# A nanobody against ribosomal protein uS9

The target was small ribosomal subunit protein uS9 from *Treponema pallidum*.

Target sequence: MKNLGIGTGRRKTAVARVCIRMGNGNVTVNRRDVGAYFPTAEQLRRVREPLFATANERRYDVIVNVYGGGLDGQAGACAHGIARALVRADASNQASLRAGGLLTRDSRMVERKKYGQRGARRRFQFSKR

Starting nanobody, numbered sequentially along the chain: DVQLVESGGGLVQPGGSLRLSCAYSGSKYSIDIVDWYRQAPGKERELVAGIARHRKTGADSTNYADSVKGRFTISRDSAKNTVYLQMNSLKPEDTAVYYCNAWEDLGDLDEEYWGQGTQVTVSS

Computed backbone of the complex, before any changes:
């Protein structure tokens, strides 16, 4: 029917295009049921995670088209796109999705402790650069 | 003010071919996803084919409805900001208005744009 929210998701080389409508919890990916599309329980859990985090598992129908990448990347792209679409559909979903790290493009992007960030810099007691 | 302009529709006999074009302009951000939809009289719009660009590599990935696989080919000419739908072995059931749909990534949200449609009629 009418889209309540839309969102693009990305993970590795995979891209997901997500539309959310009022419904009863049907999730389709490339015109197939999500459980038929993703063969592993982990992939399926990943895709459903944003719906679970917002307690919206049965409220909406979710239509996803995915492009490129492997199935693991596609599952991540779906999750990212669903999270963005849920926020568009109802802004109150944002808090729980942020708490779960579901709105970031790369859930590990803040963990760059090798070359980009070291601990707090120590300087002379009055010196600042 | 993104604009999508479809062209290439027309009347063709069964078994014939057409190439639809969707030229997009006026975007300030990346137009990564472009899809073709079609709508026959009295029916809902349905996805026919889509193309998505990976932002870092520029490589395109495609997706097709089962009813058109092997007959239709979607492609992109990035230099011309145009997506094509090559339609071969056309059947009467392919008769519809074909719409171009594009998504612009604005960073914190996505915007969706539609063209005005181009009529494809497959009839003897």

All complexes were modelled, so the structures and binding outcomes are predictions rather than measurements.

## CDR1 and the neighbouring loops

The first mutant had tryptophan in place of the binder's Ile33, in CDR1, and its predicted affinity was far lower. Isoleucine had nestled against Val15, Arg17 and Tyr67 on the target's strands. With tryptophan, no reliable complex emerged, suggesting that the indole was too bulky for this site. The starting design was kept.

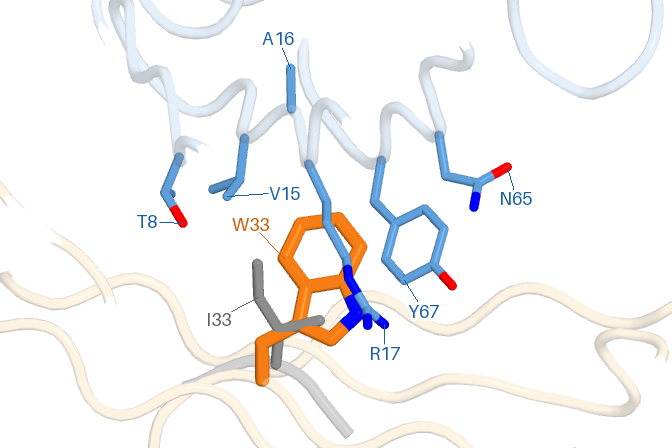
Tryptophan in place of Ile33 near target Val15, Arg17 and Tyr67, with the old side chain gray, the new one orange and target residues blue. These views use one predicted model apiece and draw its polar contacts as dashes; some don't hold up in repeat predictions, and the text doesn't count them.

Serine in place of Asp32 in CDR1, with valine in place of Leu109 in CDR3, was far superior by the score. Serine gave up a salt bridge to target Arg10 and only grazed it. Valine packed on target Arg88, which leucine had merely brushed, and framework Tyr37 gained a hydrogen bond to target Asn65. Neither edit could be credited alone, but the salt bridge appeared dispensable. This mutant became the current lead.

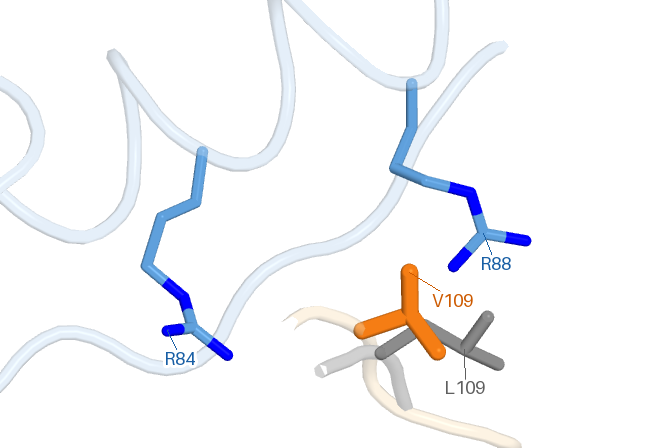
Valine in place of Leu109, with target Arg84 and Arg88.

Three edits followed: glutamine in place of His54 in CDR2, and tyrosine in place of Val109 and lysine in place of Glu111 in CDR3. Predicted affinity was higher. Glutamine still lay against target Thr13 but lost histidine's hydrogen bond to the backbone of target Lys12. Tyrosine kept the packing on target Arg88, while lysine made no lasting contact where glutamate had made only faint ones. These contacts did not explain the gain. All three edits entered the current lead.

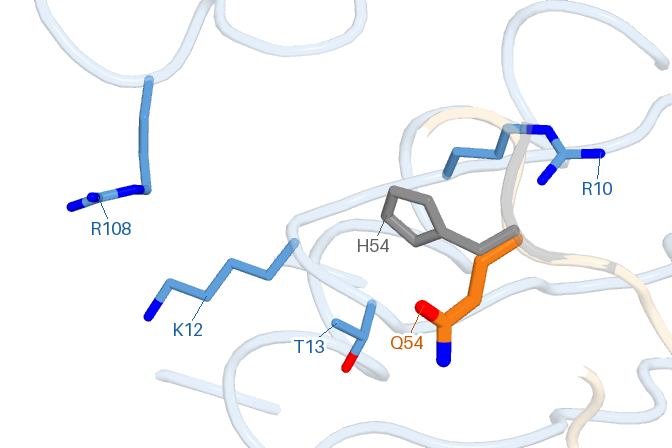
Glutamine in place of His54, with target Arg10, Lys12 and Thr13.

A mutant with leucine in place of Ser32 and valine in place of Ile33 was far inferior by the score. It found no dependable binding position. Valine may have been too short to fill isoleucine's site, or leucine may have crowded target Thr8 and Arg10, which serine had only skimmed. Both edits were dropped.

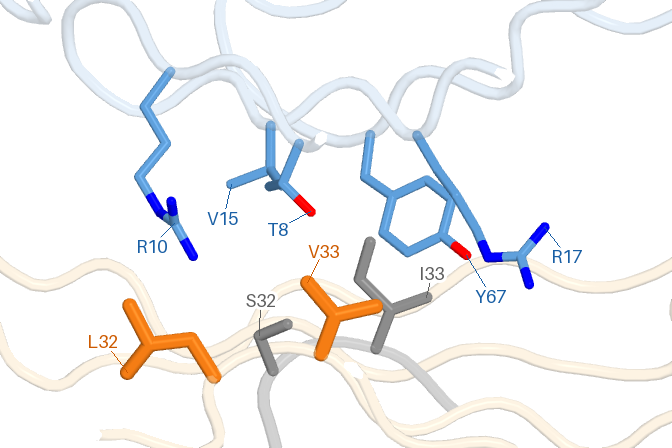
Leucine in place of Ser32 and valine in place of Ile33, with target Thr8, Arg10, Val15, Arg17 and Tyr67.

## CDR2 and CDR1 along the target's strands

Alanine in place of Arg53, in CDR2, left predicted affinity essentially unchanged. Both residues hydrogen-bonded to target Arg10 through their own backbone, so the long arginine side chain probably contributed little. The current lead kept arginine.

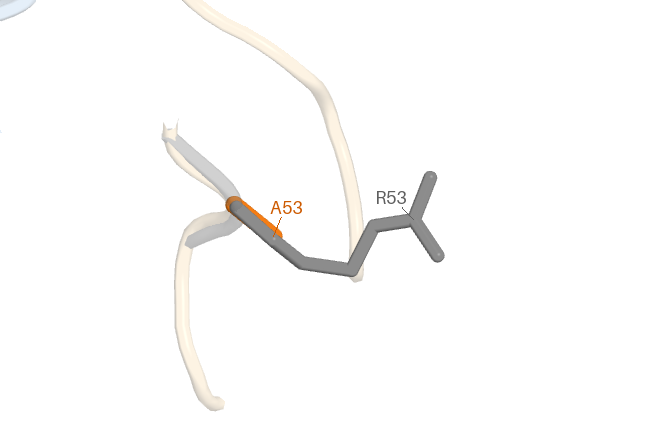
Alanine in place of Arg53, with no target residue near enough to draw.

With aspartate in place of Ile33 and valine in place of Ile51, predicted affinity was far lower. No trustworthy complex was obtained. Since Ile51 of CDR2 had scarcely reached target Tyr67, the likelier cause was a charge at the largely nonpolar site of Ile33, although the edits were not separated. Neither was retained.

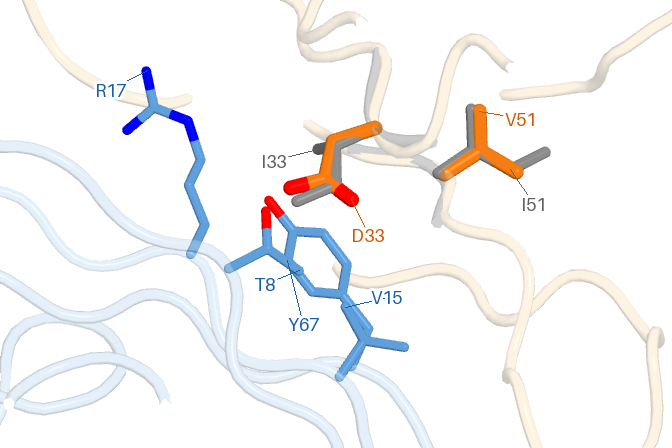
Aspartate in place of Ile33 and valine in place of Ile51, overlaid on the earlier pose with target Thr8, Val15, Arg17 and Tyr67.

Leucine in place of Ile33 was inferior by the score. It still packed on target Arg17 but no longer on Val15 or Tyr67, and the binder's Tyr37 lost its hydrogen bond to target Asn65. Because leucine and isoleucine are isomers, the result suggested that shape mattered here as well as size and hydrophobicity. Isoleucine stayed.

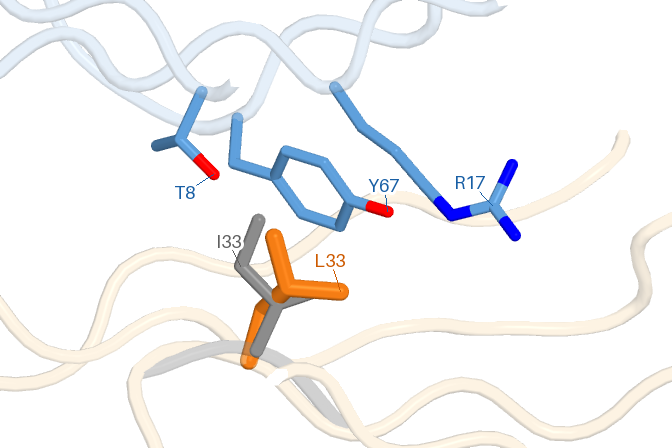
Leucine in place of Ile33, with the old binder overlaid on the new pose beside target Thr8, Arg17 and Tyr67.

## CDR3 and the target's arginines

The next mutant combined serine in place of Asp35, valine in place of Asp110 and phenylalanine in place of Glu112. Its predicted affinity was far lower, and it could not be placed with confidence. Asp35 of CDR1 and Glu112 of CDR3 had both formed salt bridges with target Arg17, and Asp35 had also hydrogen-bonded to target Tyr67. Asp110 had paired with target Arg84 and hydrogen-bonded to the side chain and backbone of target Thr8. Removing these carboxylates together probably left the basic surface without partners. The edits were discarded.

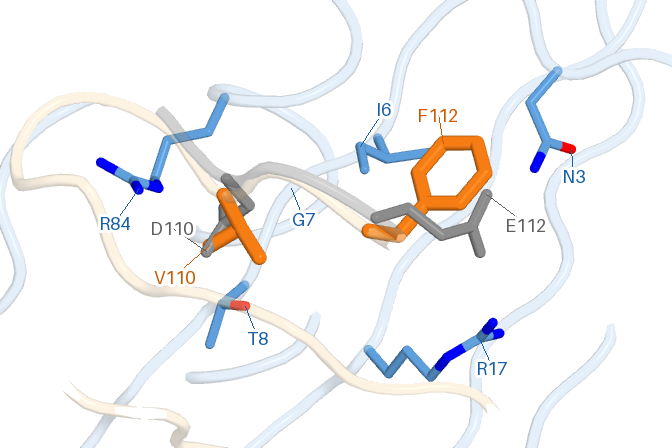
Valine in place of Asp110 and phenylalanine in place of Glu112, overlaid on the earlier pose with target Thr8, Arg17 and Arg84.

Valine in place of Gly107, with isoleucine in place of Tyr109, proved far inferior by the score. Valine preserved the backbone hydrogen bond to target Arg84, and the binder's Asp105 gained a salt bridge to target Arg10. Isoleucine, however, made only glancing contact with target Arg88, where tyrosine had packed. That loss, or strain from replacing a flexible glycine, may have been responsible. The current lead stood.

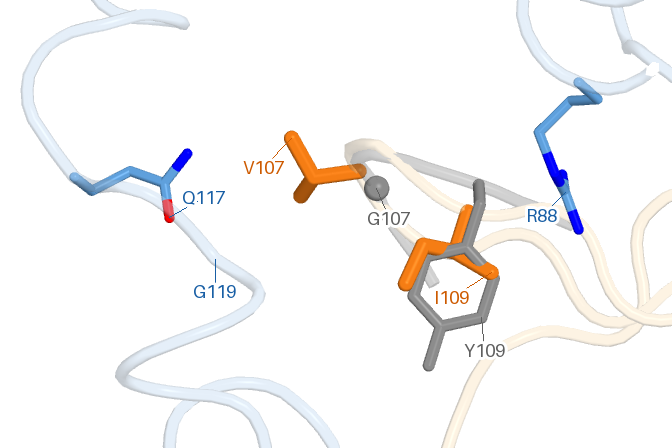
Valine in place of Gly107 and isoleucine in place of Tyr109, with the old binder overlaid on the new pose beside target Arg88, Gln117 and Gly119.

## CDR2 and the region around target Arg10

Proline in place of Gly50, glutamine in place of Arg55 and asparagine in place of Asp108 together gave far lower predicted affinity. Proline packed on target Tyr67, glutamine removed a positive charge near target Arg10 and Arg105, and asparagine hydrogen-bonded to target Arg98. Ser32 also engaged target Thr8 and Arg10. But the binder shifted, and its Asp35, Tyr37 and Asn63 lost hydrogen bonds to target Tyr67, Asn65 and Val66, respectively. Those losses seemed to outweigh the gains, and the mutant was set aside.

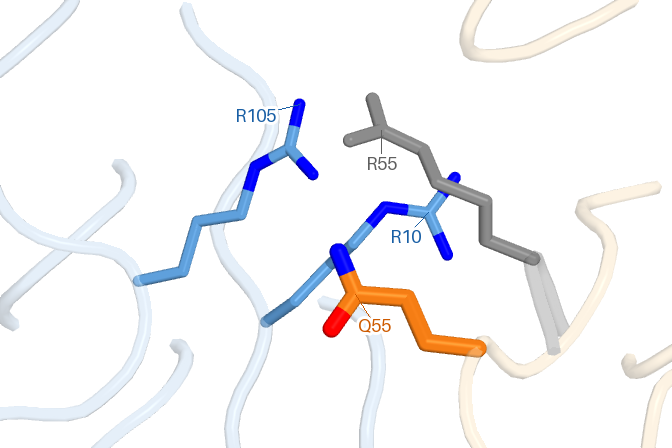
Glutamine in place of Arg55, with target Arg10 and Arg105.

Another mutant carried aspartate in place of Ser32, asparagine in place of Gln54 and glutamate in place of Lys111. By the score it was far inferior. Yet Asp32, Glu111 and Asp105 gained salt bridges to target Arg10, Arg88 and Arg84, respectively, and asparagine kept the packing on target Thr13. Only the hydrogen bond from Tyr37 to target Asn65 was lost. The contacts explained the result poorly, though exposed salt bridges often barely repay the cost of shedding water. No edit was kept.

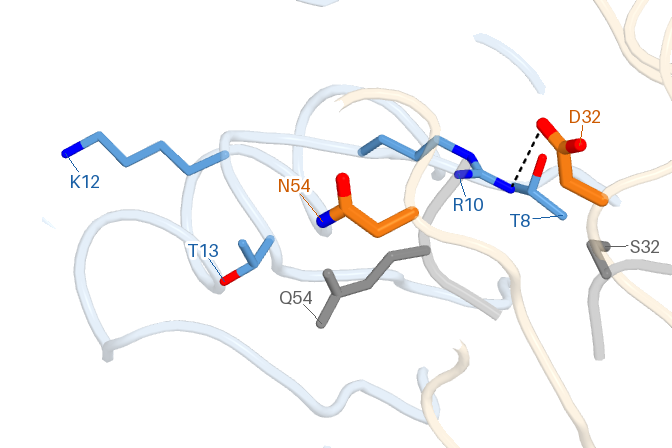
Aspartate in place of Ser32 and asparagine in place of Gln54, with target Thr8, Arg10, Lys12 and Thr13.

Predicted affinity was higher with phenylalanine in place of Arg53. The backbone hydrogen bond to target Arg10 persisted, and the ring added no contact of its own. Instead, Gln54 traded its packing for hydrogen bonds to target Arg10 and the backbone of target Thr13, which framework Ser61 now also bonded. The binder's Arg55 left the like-charged target Arg10. Phenylalanine probably acted by reseating the loop, and this mutant became the current lead.

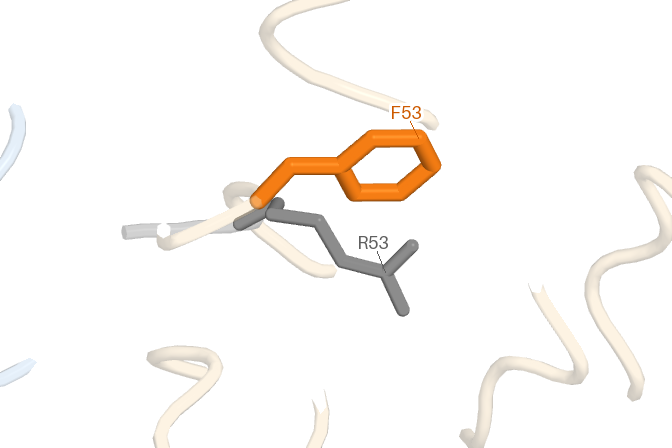
Phenylalanine in place of Arg53, with no target residue within drawing range.

Tyrosine in place of Phe53, paired with histidine in place of Gln54, was inferior by the score. The backbone bond at position 53 survived, but histidine merely rested on target Thr13, and the new hydrogen bonds from positions 54 and 61 disappeared. Either edit could have disturbed that network, and both were rejected.

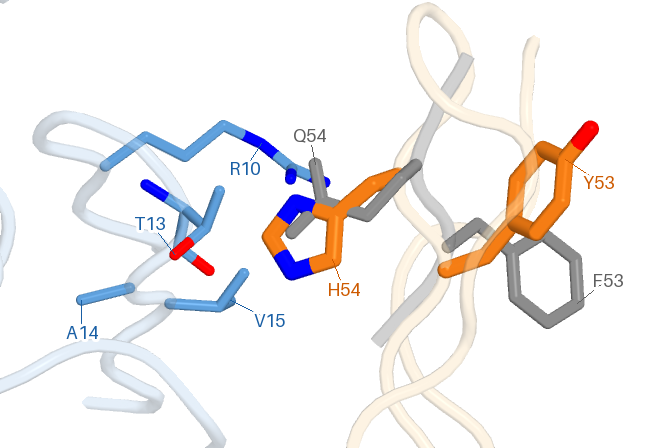
Tyrosine in place of Phe53 and histidine in place of Gln54, with target Arg10, Thr13, Ala14 and Val15.

Glutamate in place of Phe53 lowered predicted affinity. It kept the backbone bond but formed no salt bridge. Gln54 lost its hydrogen bonds, and the binder's Arg55 returned to the vicinity of target Arg10. Position 53 again seemed to act through its neighbours, and phenylalanine remained.

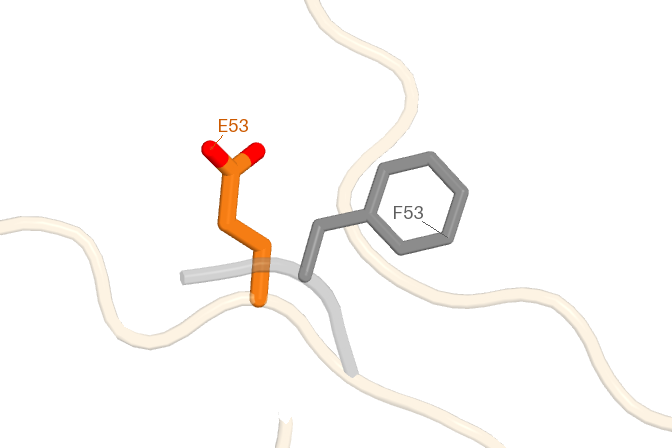
Glutamate in place of Phe53, with the old binder overlaid on the new pose and no target residue close enough to show.

## Packing on the strand face

The mutant with phenylalanine in place of Trp103 and leucine in place of Tyr109, both in CDR3, had lower predicted affinity. Tryptophan had covered target Ile6, Gly7, Arg17 and Cys19, whereas the smaller ring lost Gly7 and Cys19. Leucine still packed on target Arg88, so the reduced aromatic surface at position 103 was the more plausible, though unproven, cause. Neither edit was carried forward.

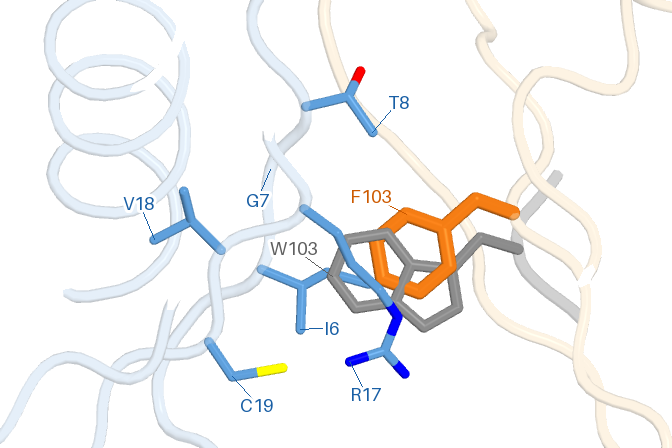
Phenylalanine in place of Trp103, with target Ile6, Gly7, Arg17 and Cys19.

Leucine in place of Ile51 was about level with the current lead by the score. Both side chains only brushed target Tyr67, so their different branching apparently mattered little. Isoleucine was retained.

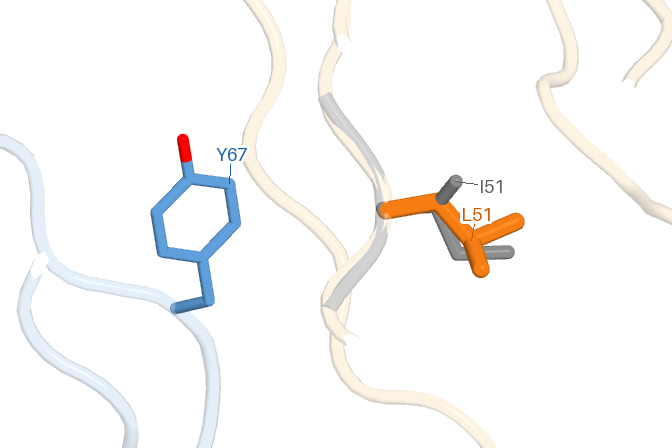
Leucine in place of Ile51, with target Tyr67.

## The interface as a whole

The best design was the mutant that introduced Phe53, which also carried Ser32, Gln54, Tyr109 and Lys111. Its complex was modelled with confidence, and its predicted affinity was far higher than that of the starting nanobody.

Final sequence: DVQLVESGGGLVQPGGSLRLSCAYSGSKYSISIVDWYRQAPGKERELVAGIAFQRKTGADSTNYADSVKGRFTISRDSAKNTVYLQMNSLKPEDTAVYYCNAWEDLGDYDKEYWGQGTQVTVSS

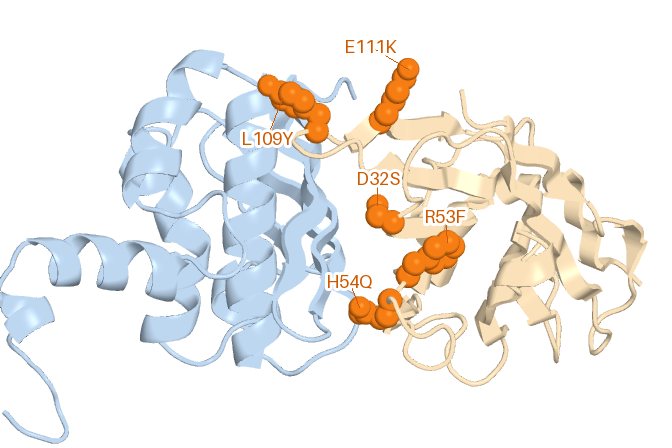
The final complex, with the target pale blue, the binder pale orange and side chains that differ from the start as orange spheres.

The predictions favored close packing on the target's strands: isoleucine at binder position 33 against Val15, Arg17 and Tyr67, and a broad tryptophan at 103 across Ile6, Gly7 and Cys19. They favored keeping the binder's Asp35, Asp110 and Glu112, tested only as a group, opposite target Arg17 and Arg84. In CDR2 they preferred phenylalanine at 53, with glutamine at 54 bonding to target Arg10 and Thr13. Every improved design had serine at 32, glycine at 107, and valine or tyrosine at 109 against target Arg88.

The predictions argued against changing the size or shape of Ile33, shifting the binder away from its hydrogen bonds around target Tyr67, and adding acidic residues simply because the target is rich in arginine.